# Minibinder interface edits against zinc finger protein 431

The target was zinc finger protein 431 from *Elysia marginata*, possibly a single domain of it.

Target sequence: MRTHSGDNPYKCDVCGKTFRQSRSLTYHMRNHSGDKPYKCDVCGKSFSHASALTIHVIIHSGEKPYKCEVCGKGFSRGSVLSRHKKLHSGQEPYKCDLCGKEFSQKHRLNKHMRTFSCKN

Starting binder: PPPMSLAQLRAIVVEQAAMLRAEDPEPSAEDVFDVQAELVELFEANGVSRDDQMDLLEEFAERTMGKPSDEVYDEMYDRFFGN

Modelled complex:
């Protein structure tokens, strides 16, 4: 929305604040709508400005925030954790030391070991 | 990993203030506080003293919305370090 007078031609219809640039009004309107388009792919937290997301990602890079819930190992990126988690679920996470069979869950490996079915 | 030095953290403050202004030329105090909340978490993760944190937050505020008034300065302190 543009006003006719002054150096601040863009006006918020909700609170009446004025801005010099349309981008400033656009960002201001996010405060009213709650729109936060910048999302952290580590933890899902959302931000209204890219600089907030950037700082937030730096916090994660100094940690290993992607923690494997099975073994507790930390990883710097979700994609690395996802590949690692395949060792614990679906494909390869629990391996019989005797026959090399893999199980998606520990209790299934434990049952396999108790029943000695690995002789196959 | 080793904690970041104050010089490294200040470089992030300066860079991110410039990024915020390039993205949003007229940020509100609340927008600045939202970014400062992330800066505080970064400073805490790196063991920065409260006095140094306030100095860096004040620099961020000055570079993004102008020198804080006494009221804005007190709100910054209460928001991030108050009881």
């Amino acid at each position: 929305m543009r006003t006719h007078s002054g150096d601040n031609p863009y006006k918020c219809d909700v609170c009446g604040k004025t801005f010099r640039q349309s981008r400033s009004l656009t960002y201001h309107m996010r405060n009213h709508s709650g729109d936060k388009p910048y999302k952290c792919d580590v933890c899902g937290k959302s931000f209204s400005h890219a600089s907030a997301l950037t700082i937030h990602v730096i916090i994660h890079s100094g940690e290993k925030p992607y923690k494997c819930e099975v073994c507790g190992k930390g990883f710097s990126r979700g994609s690395v954790l996802s590949r690692h988690k395949k060792l614990h679920s679906g494909q390869e996470p629990y391996k019989c030391d005797l026959c090399g069979k893999e199980f998606s869950q520990k209790h299934r490996l434990n049952k396999h070991m108790r029943t000695f079915s690995c002789k196959n | 990993p080793p904690p970041m030095s104050l010089a490294q953290l200040r470089a992030i403050v300066v860079e991110q203030a410039a990024m915020l202004r390039a993205e949003d030329p007229e940020p509100s105090a609340e927008d600045v506080f939202d970014v400062q909340a992330e800066l505080v978490e970064l400073f805490e993760a790196n063991g920065v003293s409260r006095d140094d944190q306030m100095d860096l937050l004040e620099e961020f505020a000055e570079r993004t919305m102008g020198k804080p008034s006494d009221e804005v300065y007190d709100e910054m302190y209460d928001r991030f370090f108050g009881n």

All structures and binding outcomes here were computed predictions, and none was tested experimentally.

## The binder's loop and flanking helices

In trial 1, the D24Y/E38F mutation was predicted to compromise affinity severely relative to the starting design, the first incumbent. In the binder, loop residue D24 had hydrogen-bonded to target H49, while E38 on helix 2 had formed a salt bridge with target K45 and a hydrogen bond with target H56. The variant could not be placed reliably, perhaps because the aromatic rings were too bulky.

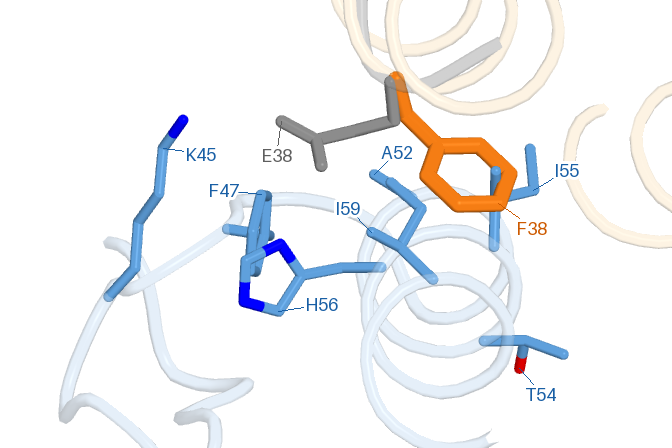
E38F, overlaid on the earlier pose near target K45, F47 and H56, with the old side chain gray, the new one orange and target residues blue. Each close-up shows one of several predicted models, with close polar atoms joined by dashes; the text goes by what most predictions agree on, which may be fewer bonds.

Introduced into the binder in trial 2, A22R/E26Y gave a lower predicted affinity. A22, on helix 1, had bonded through its backbone to target R23. Loop residue E26 had hydrogen-bonded to target S24 and the backbone of target R20 and Q21. No dependable pose emerged, but tyrosine probably could not reproduce that carboxylate network.

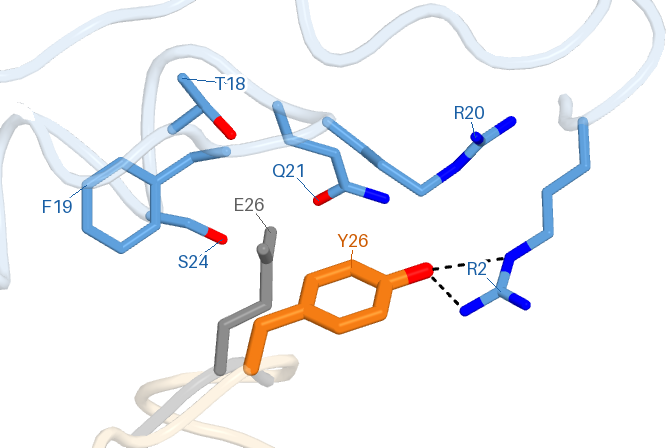
E26Y beside target F19, R20, Q21 and S24.

Bearing Q16V/E23L/E26W in trial 3, the binder was expected to bind much less strongly. On helix 1, Q16 had rested against target S51, T54 and I55, and E23 had hydrogen-bonded to target Y27, Y38 and the A50 backbone. The binding mode became uncertain, plausibly because both glutamates gave way to hydrophobic side chains.

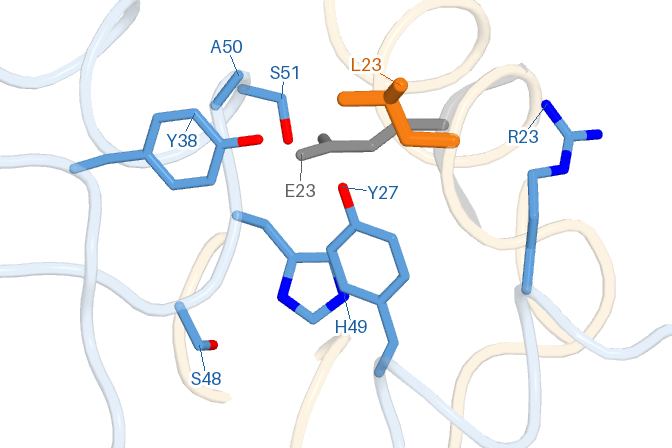
E23L, superposed on the earlier pose, among target Y27, Y38, H49 and A50.

When M19L/D31H was introduced in trial 4, the modelled complex was far weaker. M19, on helix 1, had touched target S51, and D31, on helix 2, had hydrogen-bonded to target N31 beside target H49. Histidine may have fitted this polar site poorly, although no reliable pose was available to check.

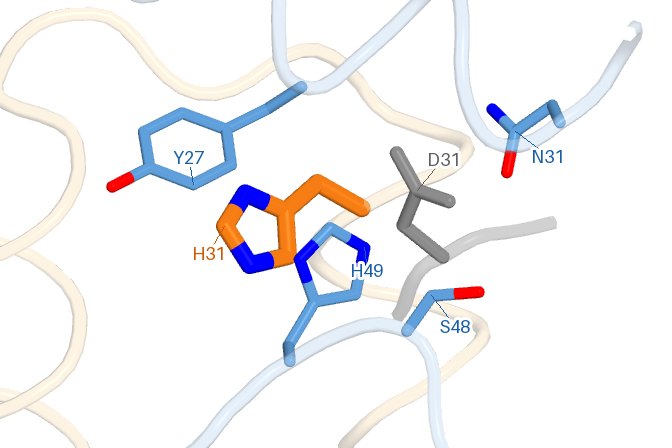
D31H near target Y27, N31 and H49.

Trial 5 placed D31Y/E41V in the binder, making it likely a much poorer binder than the incumbent. E41, on helix 2, had only grazed target I59, so losing the hydrogen bond of D31 seemed the likelier cause. The new contacts were unresolved.

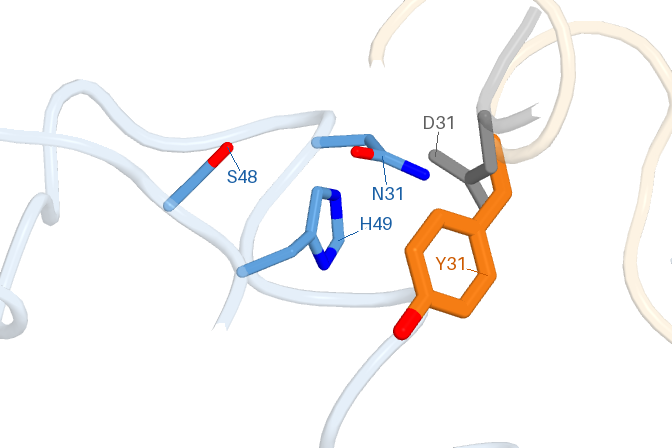
D31Y near target N31, S48 and H49.

With M19I/E23T in trial 6, the complex was predicted to form less readily. Threonine was presumably too short to span the partners of E23, namely target Y27, Y38 and A50. The pose was again uncertain, and the effect of isoleucine near target S51 could not be separated.

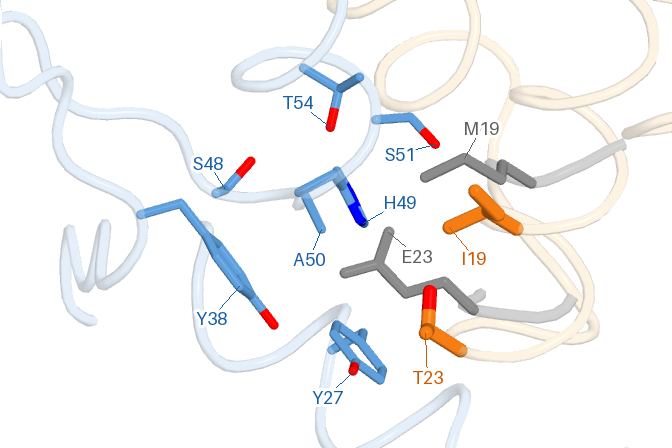
E23T and M19I with target Y27, Y38, A50 and S51.

## Helix 2 and the end of helix 1

In trial 7, the E38K/L39E mutation sharply reduced predicted affinity. It put a positive charge where the binder had faced target K45, and a carboxylate where L39 had lain against target I55. Either could have disfavored this largely hydrophobic patch, though no trustworthy structure showed how.

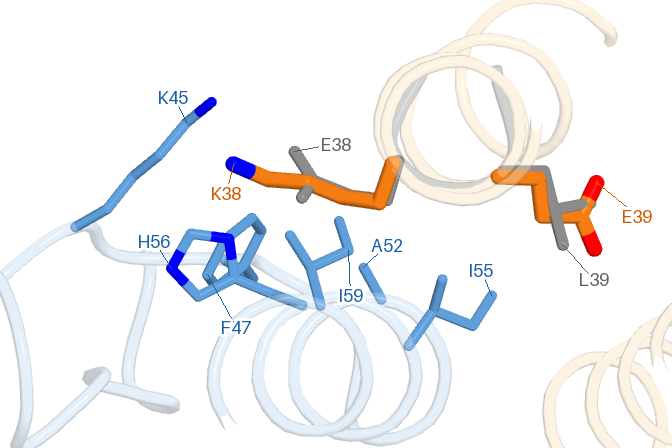
E38K and L39E, overlaid on the earlier pose, near target K45, F47 and I55.

Introduced in trial 8, E26N/E38D left the computed affinity greatly diminished, with no settled pose. Although chemically conservative, both edits shortened a side chain. Asparagine may have fallen short of the target R20 and Q21 backbone, and aspartate may have drawn its charge too close to target F47 and I55.

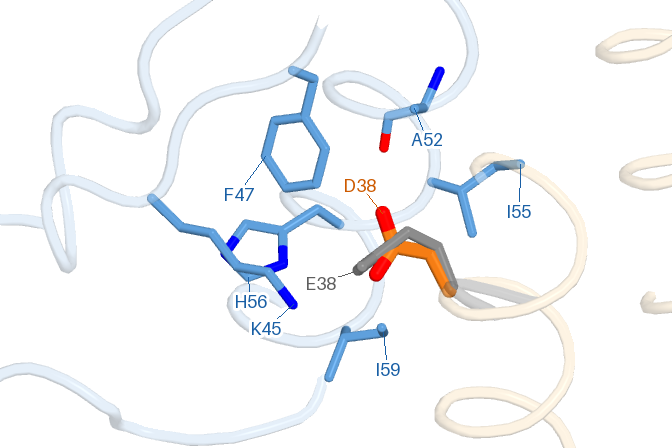
E38D, superposed on the earlier pose, beside target K45, F47, I55 and H56.

Bearing M19L/E23W in trial 9, the binder was predicted to hold the target far less strongly. Its placement was unclear, but tryptophan would add bulk near target Y27 and A50 while removing the hydrogen-bond acceptors of E23. M19L had again been tested only alongside another edit.

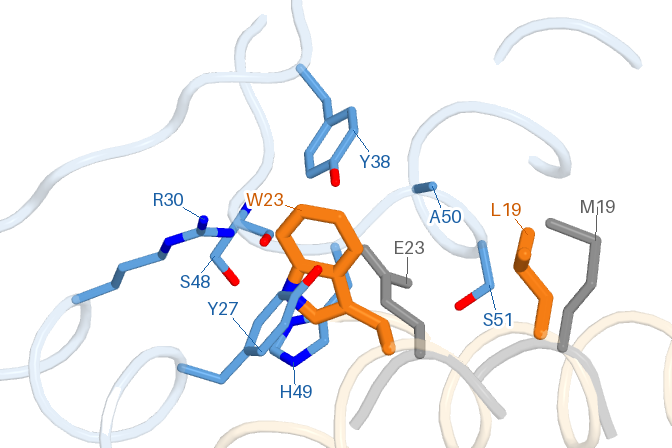
E23W and M19L, overlaid on the earlier pose, near target Y27, A50 and S51.

When A22D/S28T/A45R was introduced in trial 10, the modelled complex was tighter, and this variant became the incumbent. D22 kept the backbone bond to target R23. Loop residue T28 packed against target F19, whereas serine had only brushed target N31. On helix 2, R45 reached target I59 and formed a salt bridge with target E63, where alanine had made no lasting contact. Binder E41 also settled against target I59. The added contacts plausibly helped, but no single edit could be credited.

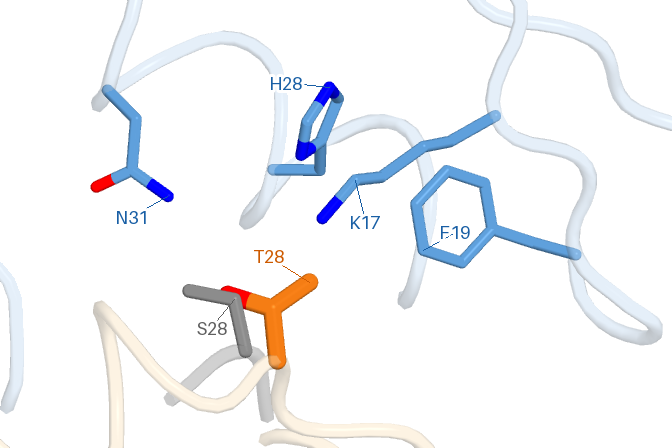
S28T among target K17, F19, H28 and N31.

Trial 11 added D24N/E38V, giving what was likely a better binder than the incumbent, and both edits were carried forward. N24 stayed against target Y27, although its hydrogen bond to target H49 was absent from this model. V38 gave up the bonds to target K45 and H56 but nestled against target F47, A52, I55 and H56. The salt bridge was thus dispensable, and a compact hydrophobic residue appeared to suit the patch.

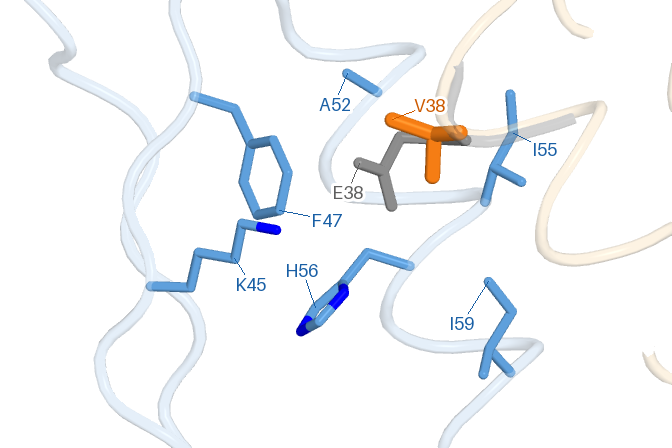
E38V with target K45, F47, A52, I55 and H56.

## From the N-terminus to the loop and helix 2

With P1A/M19A in trial 12, the complex was expected to form more readily, and the variant replaced the incumbent. Position 1 remained in only glancing contact with target G62. A19 shed most of methionine's contact with target A50 and S51, while binder E23 exchanged its bond to target Y38 for one to the target S51 backbone and packed against target H49 and A50. The smaller residue may have let E23 seat more closely.

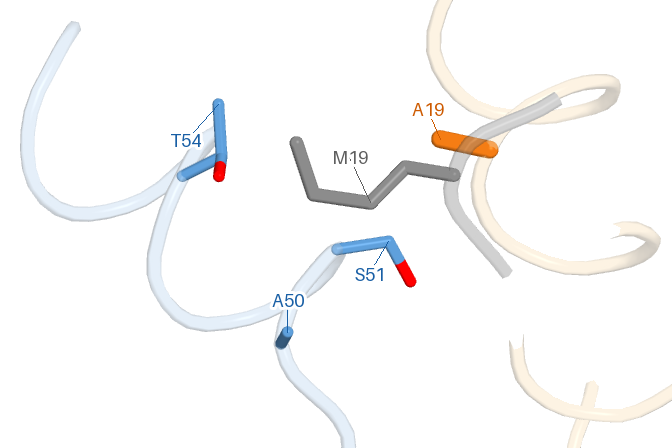
M19A beside target A50, S51 and T54.

In trial 13, the D22W/E26L mutation was predicted to cut affinity steeply. W22 made no persistent contact, where aspartate had skimmed target R23. L26 merely touched target Q21, forfeiting the hydrogen bonds to target R20, Q21 and S24, and binder E23 lost its bond to target Y27. This supported a need for glutamate at position 26.

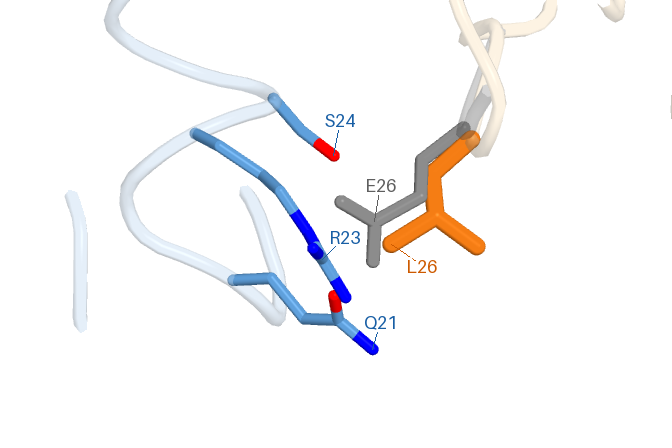
E26L near target Q21, R23 and S24, with the old binder laid onto the new pose.

Introduced in trial 14, E23S/N24F gave a much lower computed affinity. S23 scarcely reached target Y27, whereas glutamate had hydrogen-bonded to target Y27, A50 and S51. F24 lay against target Y27 and H49 but could not supply the H49 hydrogen bond that N24 made in the incumbent. New contacts from binder Q16 and L20 to target S51 apparently did not compensate.

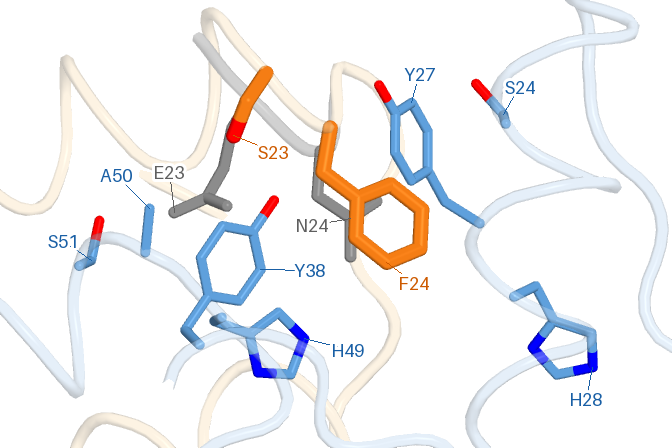
E23S and N24F among target Y27, H49, A50 and S51.

Bearing E30D/V38Y in trial 15, the binder was modelled as binding far less strongly. At the start of helix 2, D30 lost a marginal contact with target N31. Y38 of the binder retained target F47 and I55 but traded target H56 for A52, while binder E23 lost its contacts with target H49 and A50 and its bond to Y27. The large ring may have shifted the binder.

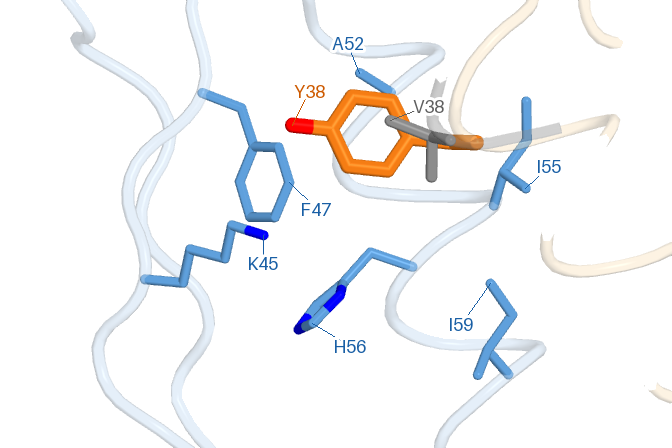
V38Y beside target F47, A52, I55 and H56.

## The helix faces near target H49 and I55

When I12L/Q16A/L20F was introduced into helix 1 in trial 16, the predicted complex was much weaker. L12 and F20 kept their predecessors' partners, target I58 and H49 respectively, while A16 retained target I55 but lost T54. Binder E23 also lost its bonds to target S51, suggesting that the altered helix face had disturbed it.

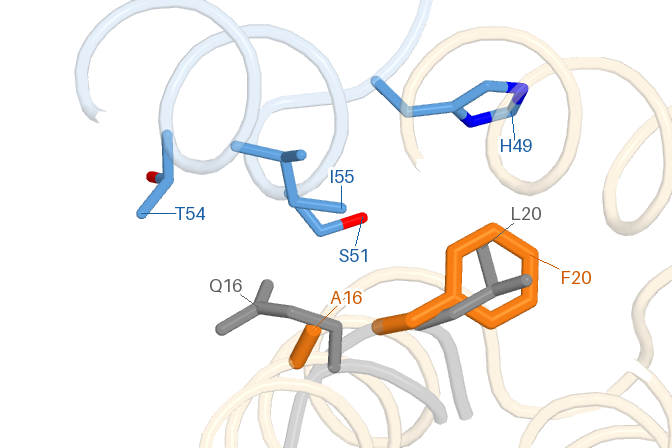
Q16A and L20F with target H49, S51, T54 and I55.

Trial 17 placed L20F/D34S in the binder, making it likely a poorer binder than the incumbent. F20 still met target H49, and position 34 on helix 2 remained peripheral, near target S48. Binder E23 again lost its bonds to target S51. Since both L20F variants shared that loss, the ring may have been responsible.

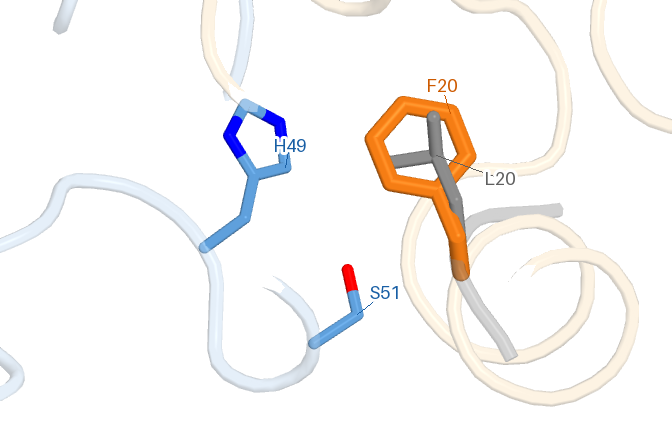
L20F beside target H49 and S51.

With E23K/L39M in trial 18, the complex was computed to form less readily. M39 preserved leucine's contact with target I55, but K23 only touched target A50 and made none of glutamate's hydrogen bonds. Binder N24 also lost its bond to target H49. Lysine, whose side chain donates hydrogen bonds, seemed ill-suited to a site served by an acceptor.

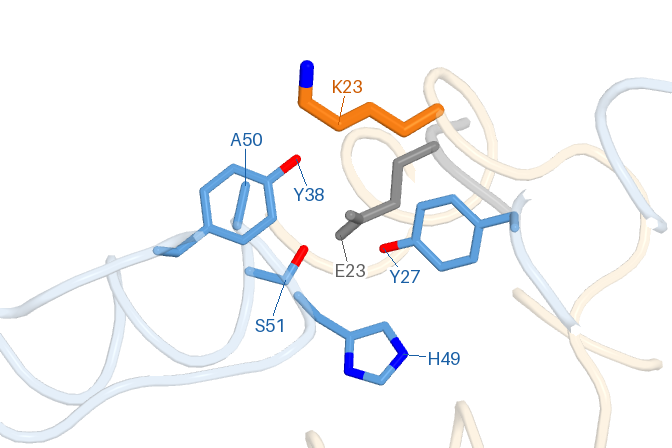
E23K among target Y27, H49, A50 and S51.

## What the target wants from a binder

The best design came from trial 12 and carried P1A/M19A/A22D/D24N/S28T/E38V/A45R. It had a confidently modelled interface and was predicted to bind far better than the starting design.

Final binder: APPMSLAQLRAIVVEQAAALRDENPEPTAEDVFDVQAVLVELFERNGVSRDDQMDLLEEFAERTMGKPSDEVYDEMYDRFFGN

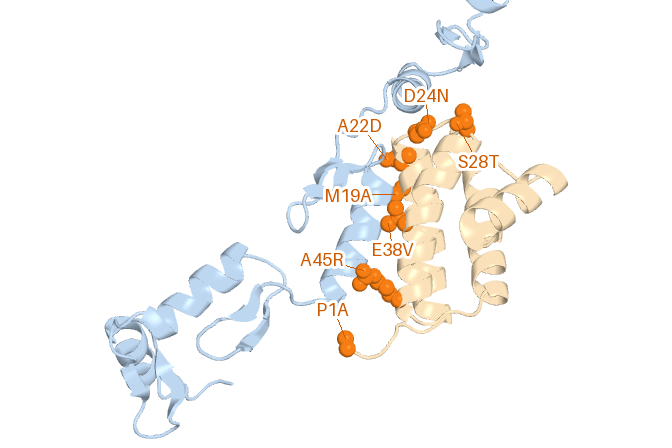
The whole final complex, with the target pale blue, the binder pale orange and side chains that differ from the start as orange spheres.

The predictions favored two glutamate anchors on the binder: E23, bonding to target Y27, A50 and S51, and E26, bonding to target R20, Q21 and S24. Modestly sized polar residues supported them, with N24 at target H49, T28 at target F19 and D31 at target N31.

Along the helices, the predictions favored aliphatic I12, V38, L39 and L42 over the target patch of F47, I55, I58 and I59. They also favored Q16 against target T54 and I55, L20 against target H49, a small residue at binder position 19, and R45 paired with target E63.

Replacing either anchor or D31, putting aromatic rings at binder positions 20, 24 or 38, and introducing K38 with E39 all accompanied weaker predicted binding. Because every trial combined edits, these preferences for individual positions remained inferences.